Interviewer: The target is a DUF1877 family protein from Streptomyces: MNVSLFPLPEGEAAAGFDTVVARFHDLEERSEDDPSAPLCDLGEDGDVLRQVLERADFKDLAGLMISGGRPVGDDGVGTVCLSLTPDEVTRVDGTLSGIDLDDVMRAAPAVLSPMFRAGGIPESYEDGLRDCLEELRAVYRLAAGRGLAVAQVFQG

The starting minibinder is: SGETEGEKRERIRQELRLLTILLDNIINDAEELAATSSSDRRKQLAEYIVQFAKQAQALAIDLIENP

Designer: Every structure and binding outcome here comes from computation rather than experiment.

Interviewer: The first step changes binder arginine 17 to glutamine, glutamine 55 to methionine and leucine 63 to isoleucine. Could that weaken the interaction?

Designer: Unlikely; it is predicted to strengthen it greatly, and this variant becomes the reference that further edits build on. Arg17 only grazes target Met1, whereas Gln17 rests against it and hydrogen-bonds to its backbone. Met55 keeps the contact with target Asp74 and adds Pro71 and Gly73, a strand surface that plausibly suits a flexible, nonpolar chain. Position 63 makes no lasting contact either way. No single edit can take the credit.

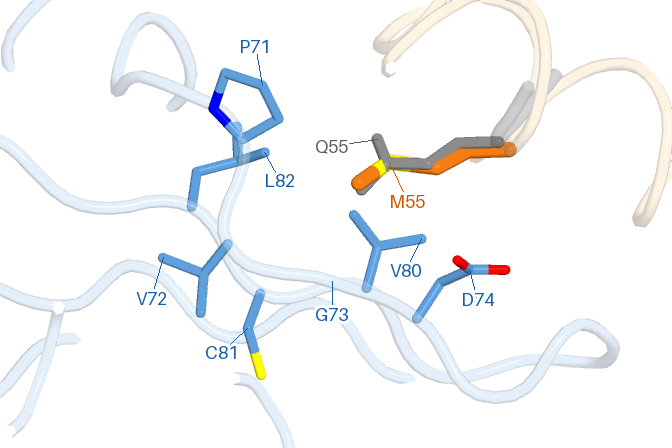
Glutamine 55 to methionine near target Pro71, Gly73 and Asp74, with the old side chain gray, the new one orange and target residues blue. These views use one predicted model apiece and draw its polar contacts as dashes; a bond that most other predictions lack is treated as absent in the text.

Interviewer: Next come glutamate 15 to glutamine and tyrosine 48 to aspartate. This variant and the reference bind about equally: true or false?

Designer: False; it is predicted to bind better, and both edits carry forward. Glu15 hardly reaches target Val77, but Gln15 hydrogen-bonds to its backbone. Asp48 trades tyrosine's hydrogen bond and packing with target Arg70 for a salt bridge, while staying against Pro71. Either polar pairing could help.

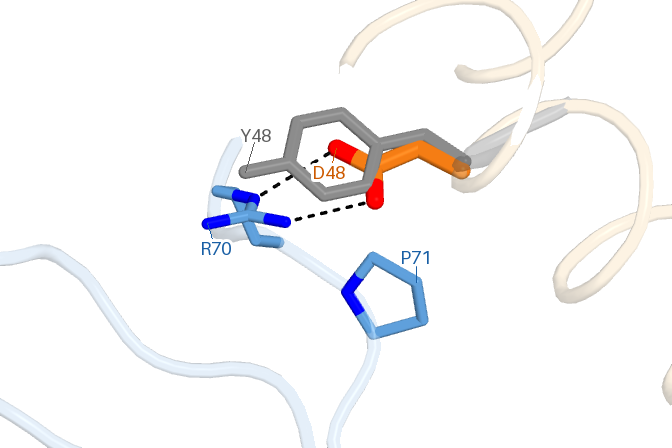
Tyrosine 48 to aspartate, beside target Arg70 and Pro71.

Interviewer: With glutamine 15 to phenylalanine, aspartate 48 to glutamine and phenylalanine 52 to glutamine, would the binder lose grip?

Designer: Yes, its predicted grip loosens sharply. Phe15 touches target Val77 and Gly78 but cannot make the backbone hydrogen bond. Gln48 gives up the salt bridge, and Gln52 keeps target Pro71 but loses Leu82. Polar and hydrophobic losses probably add up.

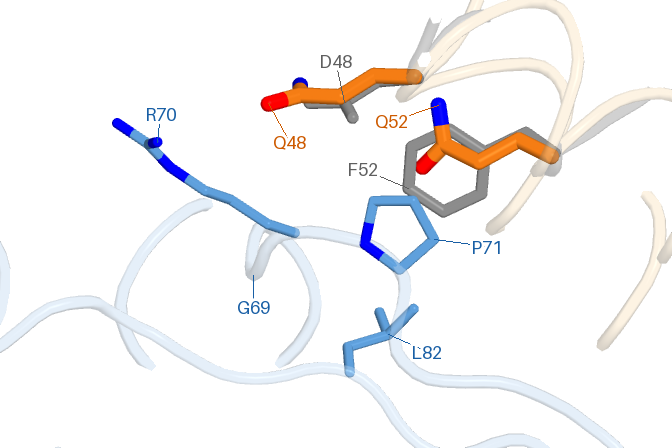
Phenylalanine 52 to glutamine and aspartate 48 to glutamine, near target Arg70, Pro71 and Leu82.

Interviewer: Which way do asparagine 25 to leucine and leucine 59 to phenylalanine shift affinity?

Designer: Downward; predicted affinity drops steeply. Leu25 touches target Gly68 but loses asparagine's hydrogen bond to the Ser67 backbone. Phe59 spreads from target Val77 onto Gly76, Gly78 and Val80, while binder Leu18 loses Val80. The larger ring may crowd out a useful neighbour.

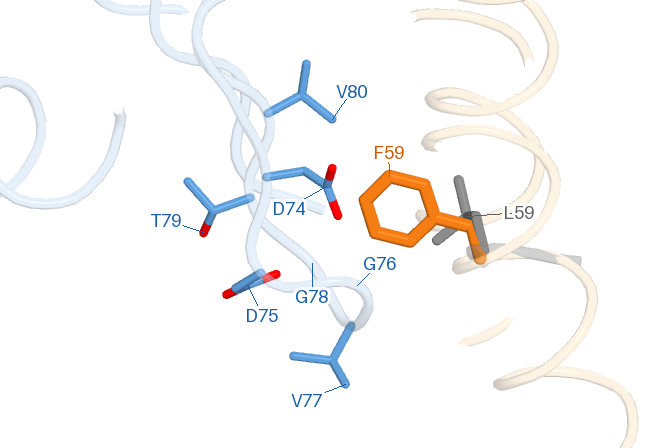
Leucine 59 to phenylalanine, near target Gly76, Val77, Gly78 and Val80.

Interviewer: Is it neutral to combine glutamine 17 to glutamate, isoleucine 21 to leucine and glutamine 44 to asparagine?

Designer: No, it is predicted to be very detrimental, with no reliable bound arrangement. In the reference, Gln17 bonds to target Met1, Ile21 meets Met1 and Phe154, and Gln44 lies against target Arg70. The new charge at 17 or shorter reach at 44 might be responsible.

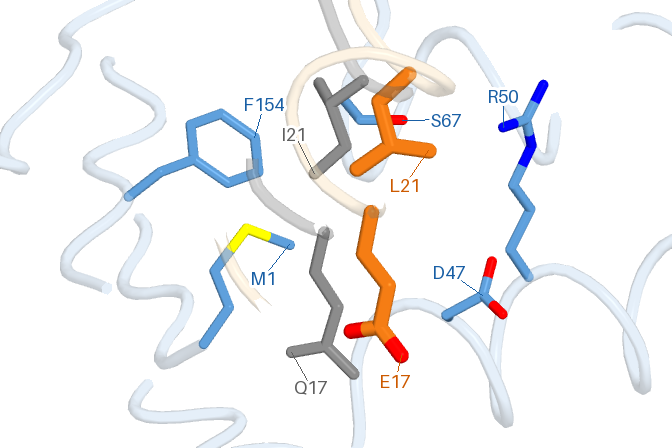
Isoleucine 21 to leucine and glutamine 17 to glutamate, near target Met1, Asp47 and Phe154.

Interviewer: Could glutamine 44 to tyrosine with phenylalanine 52 to tryptophan weaken the interaction?

Designer: Yes, severe weakening is expected, and the binder finds no convincing placement. Phe52 normally fits against target Pro71 and Leu82, with binder Gln44 on the adjacent Arg70. Both replacements are bulkier and may not fit there.

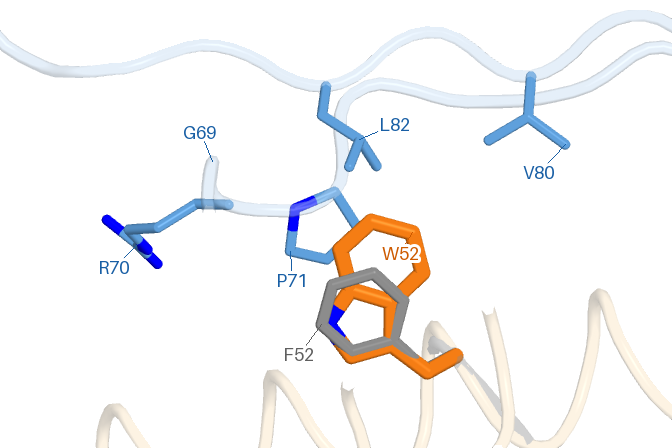
Phenylalanine 52 to tryptophan, laid onto the reference pose near target Pro71 and Leu82.

Interviewer: Suppose I claim that leucine 22 to arginine with aspartate 48 to glutamate binds about as well as the reference.

Designer: False; modelled binding is far worse, and the pose is uncertain. Arginine puts a charge where Leu22 meets the target's nonpolar Val80, which is probably costly. Glutamate keeps the charge that pairs with target Arg70, though its extra length could alter the geometry.

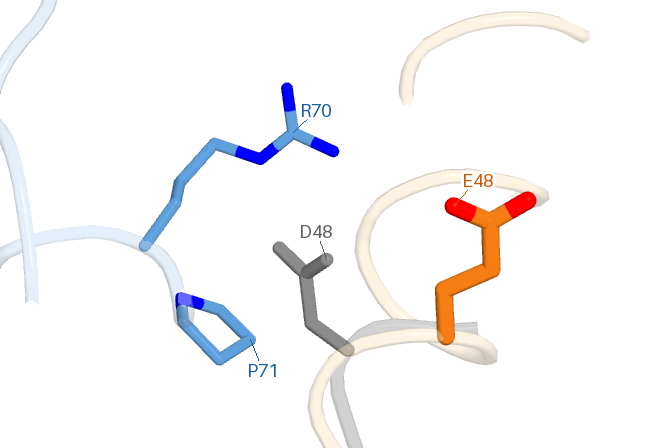
Aspartate 48 to glutamate, laid onto the reference pose beside target Arg70 and Pro71.

Interviewer: Would leucine 22 to proline, glutamine 44 to glutamate and glutamine 51 to tyrosine cost the binder grip?

Designer: Yes, its computed grip loosens. Glu44 adds a salt bridge to target Arg70, and Tyr51 keeps target Pro71 while adding Gly73 and a hydrogen bond to the Val72 backbone. But Pro22 loses target Val80, binder Gln15 loses its hydrogen bond, and Met55 shifts from target Pro71 and Gly73 toward Val80. Proline may distort the first helix enough to outweigh the gains.

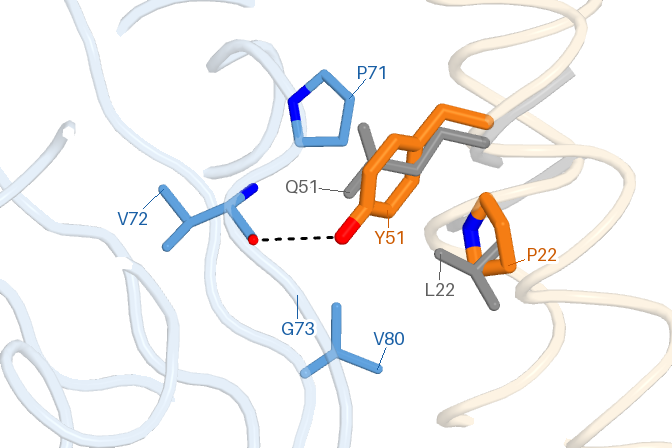
Glutamine 51 to tyrosine and leucine 22 to proline, near target Pro71, Val72, Gly73 and Val80.

Interviewer: Predict the affinity shift for isoleucine 21 to tyrosine, phenylalanine 52 to leucine and alanine 58 to glycine.

Designer: Far downward in the prediction, with no trustworthy complex to inspect. Tyrosine adds bulk where Ile21 meets target Met1 and Phe154, while leucine offers target Pro71 and Leu82 less surface. Ala58 only brushes the target, but glycine there could destabilize the second helix.

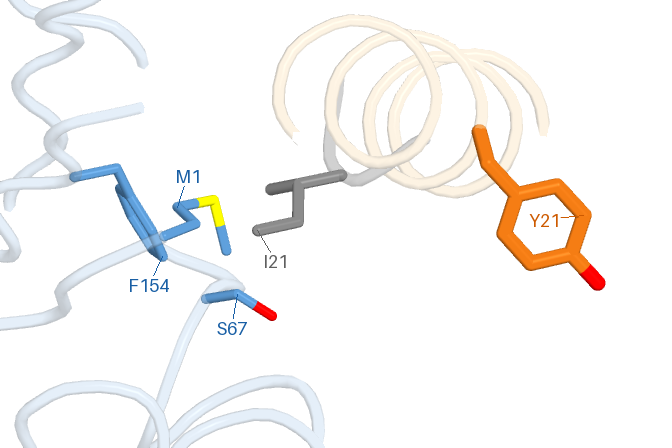
Isoleucine 21 to tyrosine, laid onto the reference pose near target Met1, Ser67 and Phe154.

Interviewer: Is leucine 18 to tyrosine with methionine 55 to phenylalanine neutral for binding?

Designer: No, it is computed to be highly detrimental, and no dependable pose emerges. Leu18 nestles among target Met1, Gly78, Val80 and Phe154, and Met55 follows the target strand around Gly73. Rigid aromatic rings may be too large for either spot.

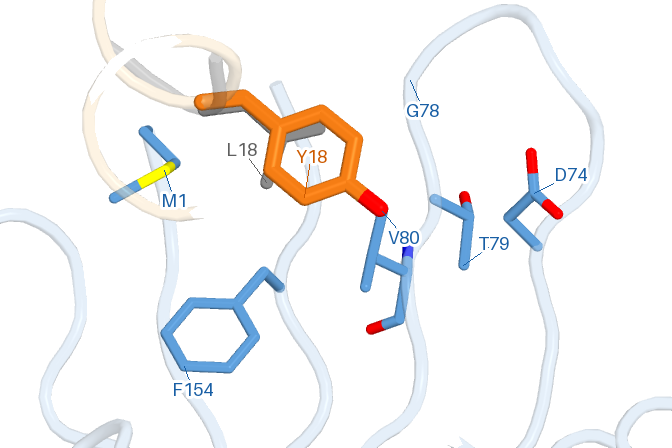
Leucine 18 to tyrosine, laid onto the reference pose among target Met1, Gly78, Val80 and Phe154.

Interviewer: Could isoleucine 21 to leucine with asparagine 25 to leucine weaken the interaction?

Designer: Unlikely; predicted binding stays similar, so the reference stands. Leu21 keeps isoleucine's contacts with target Met1 and Phe154. Leu25 forfeits the bond to target Ser67, and binder Leu18 loses Phe154. Since this pair is tolerated, suspicion for the earlier losses involving these edits falls on their partners, at 59 and at 17 or 44.

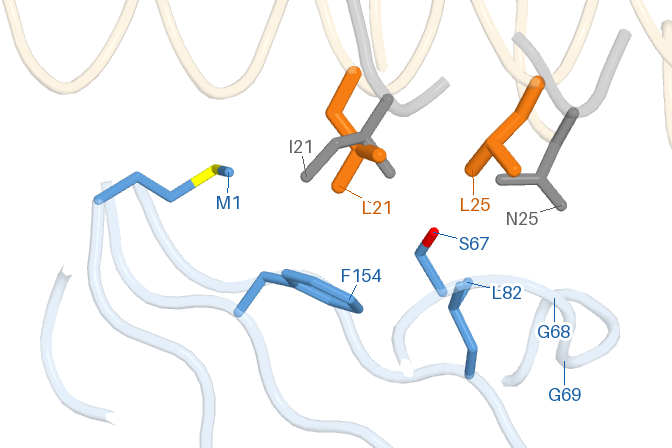
Isoleucine 21 to leucine and asparagine 25 to leucine, near target Met1, Ser67, Leu82 and Phe154.

Interviewer: True or false: leucine 18 to asparagine with aspartate 48 to leucine binds about as well as the reference?

Designer: False; it is predicted to bind far worse, without a settled position on the target. Asparagine puts a short polar group into Leu18's hydrophobic site, and Leu48 cannot form a salt bridge with target Arg70. Either mismatch could explain it.

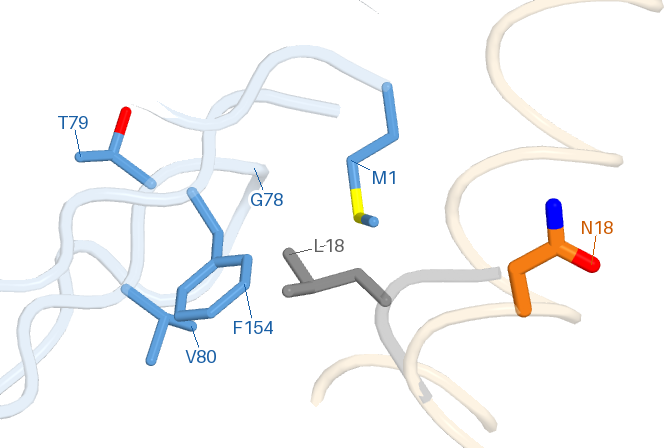
Leucine 18 to asparagine, laid onto the reference pose among target Met1, Val80 and Phe154.

Interviewer: If glutamine 14 to glutamate and aspartate 62 to histidine were made, would the binder lose grip?

Designer: No, its modelled grip stays about the same, and neither edit is kept. Glu14 retains target Gly156 and adds Met1, but sits near the target's like-charged Glu44, so the effects may cancel. His62 touches target Val77 as aspartate does, although binder Leu59 loses that contact.

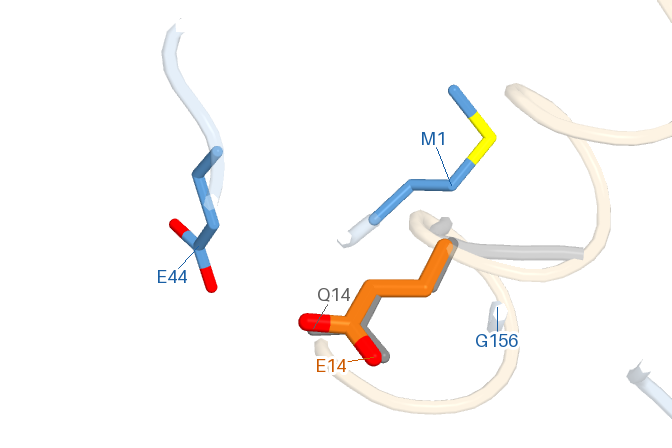
Glutamine 14 to glutamate, near target Met1, Glu44 and Gly156.

Interviewer: Where does affinity go with asparagine 25 to alanine, glutamine 44 to glutamate and alanine 58 to glutamate?

Designer: Downward, by prediction. Binder Glu44 again forms a salt bridge with target Arg70, but Ala25 loses the bond to target Ser67, and Met55 slips off target Pro71. Glu58 also brings a negative charge near target Asp74, which alanine merely skims, so repulsion may contribute.

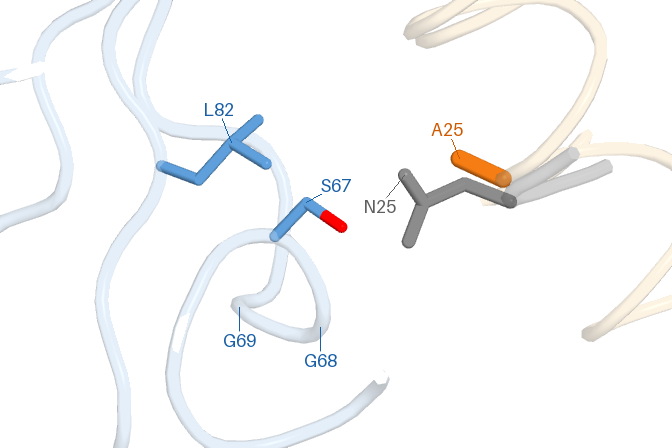
Asparagine 25 to alanine, near target Ser67, Gly68, Gly69 and Leu82.

Interviewer: Is glutamine 17 to tyrosine with leucine 18 to arginine a neutral step?

Designer: No, it is expected to be strongly detrimental. Tyr17 exchanges the hydrogen bond to target Met1 for one to Asp47. Arg18 bonds to the backbone of target Gly78 but loses Phe154. Binder Leu22 and Met55 also lose target Val80 and Pro71, respectively. The new bonds apparently cannot repay disturbed packing and a charge in a hydrophobic site.

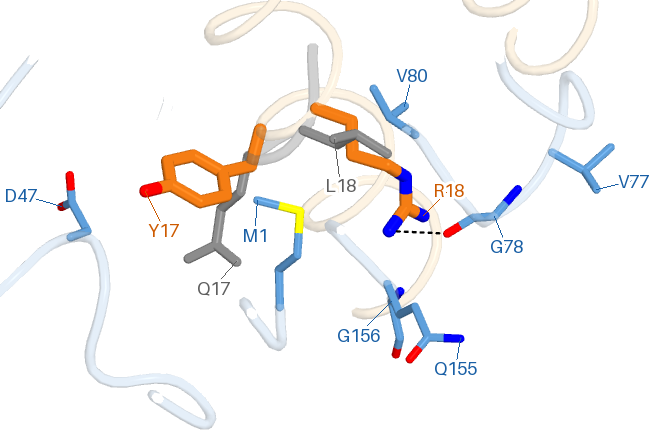
Leucine 18 to arginine and glutamine 17 to tyrosine, near target Met1, Asp47, Gly78 and Val80.

Interviewer: Could glutamine 14 to glycine with isoleucine 21 to leucine weaken the interaction?

Designer: Unlikely; it is predicted to strengthen it, and this becomes the reference. Gly14 retains only a trace of glutamine's contact with target Gly156, while Leu21 meets target Met1 and Phe154 as isoleucine does. These contacts don't explain the gain.

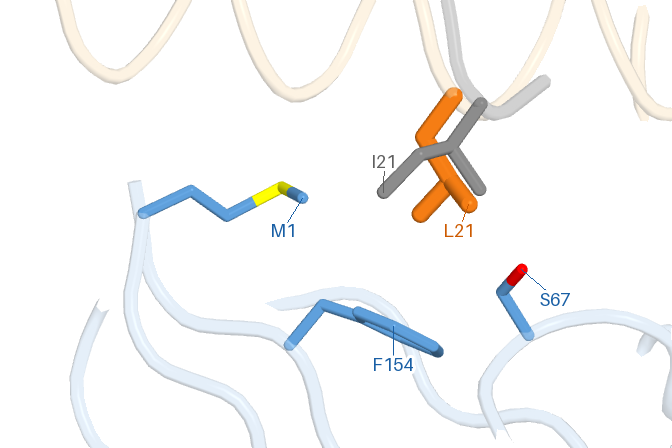
Isoleucine 21 to leucine, near target Met1, Ser67 and Phe154.

Interviewer: My claim is that leucine 19 to isoleucine with glutamine 57 to arginine leaves binding about equal. True or false?

Designer: False; computed binding is far worse. Neither position holds a lasting contact with the target before or after, so the interface offers no explanation. An effect on the binder's own fold is possible.

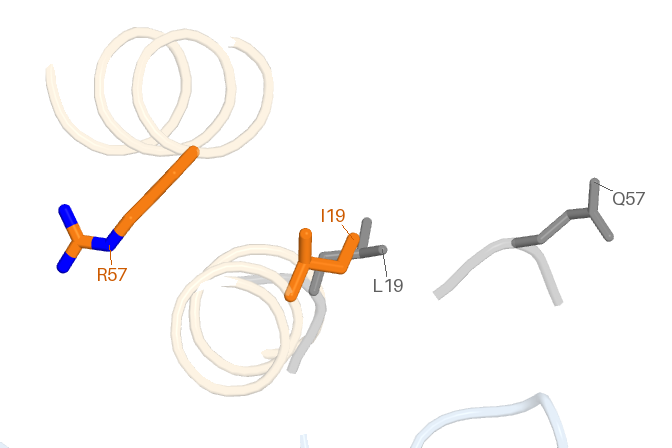
Leucine 19 to isoleucine and glutamine 57 to arginine, with no target residue close enough to draw.

Interviewer: Would leucine 21 to tyrosine with glutamine 44 to tyrosine loosen the grip?

Designer: Yes, a looser grip is predicted. Tyr21 keeps target Met1 and Phe154, adds Asp47, Arg50 and Ser67, and hydrogen-bonds to the Asp47 backbone. Binder Asp24 even gains a salt bridge with target Arg50. However, Tyr44 leaves target Arg70, and binder Leu18 loses target Gly156. Those losses, or strain from fitting the ring, may outweigh the broader contact.

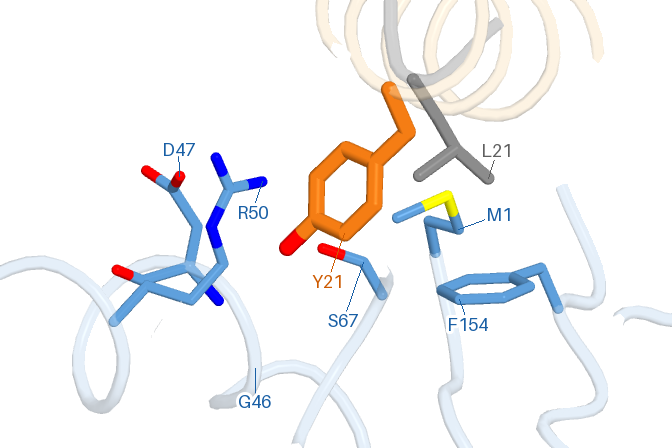
Leucine 21 to tyrosine, near target Met1, Asp47, Arg50, Ser67 and Phe154.

Interviewer: Which design comes out best overall?

Designer: The reference carrying Gly14, Gln15, Gln17, Leu21, Asp48, Met55 and Ile63. It is predicted to bind far better than the start, with a confidently modelled interface. Its sequence is: SGETEGEKRERIRGQLQLLTLLLDNIINDAEELAATSSSDRRKQLAEDIVQFAKMAQALAIDIIENP

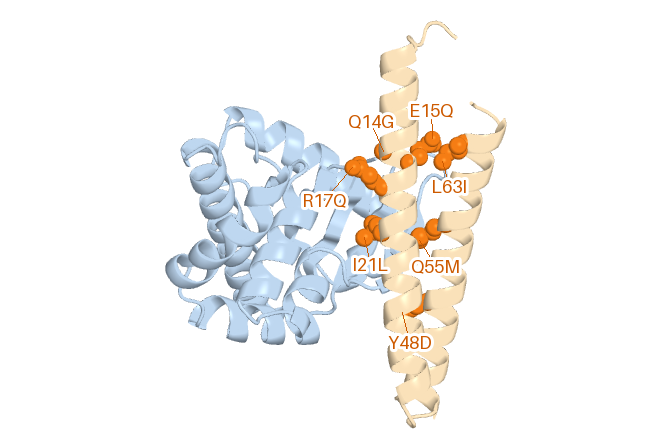
The final complex, with the target pale blue, the binder pale orange and side chains that differ from the start as orange spheres.

Interviewer: What does this target want from a binder?

Designer: On the first helix, the predictions favor leucines at 18, 21 and 22, covering the hydrophobic patch of target Met1, Val80 and Phe154. Around them, binder Gln15, Gln17 and Asn25 offer neutral amides to the target backbone at Val77, Met1 and Ser67, though Asn25 appears replaceable.

On the second helix, they favor Asp48 and Gln44 facing target Arg70, Phe52 against target Pro71 and Leu82, flexible Met55 along the target strand, and Leu59 at target Val77.

They disfavor polar, charged or aromatic replacements at 18, arginine or proline at 22, larger rings at 21, 52, 55 or 59, and an acid near target Asp74. Because the edits come in groups, these preferences are inferences. Overall, the predictions favor preserving the snug hydrophobic fit over adding contacts that disturb it.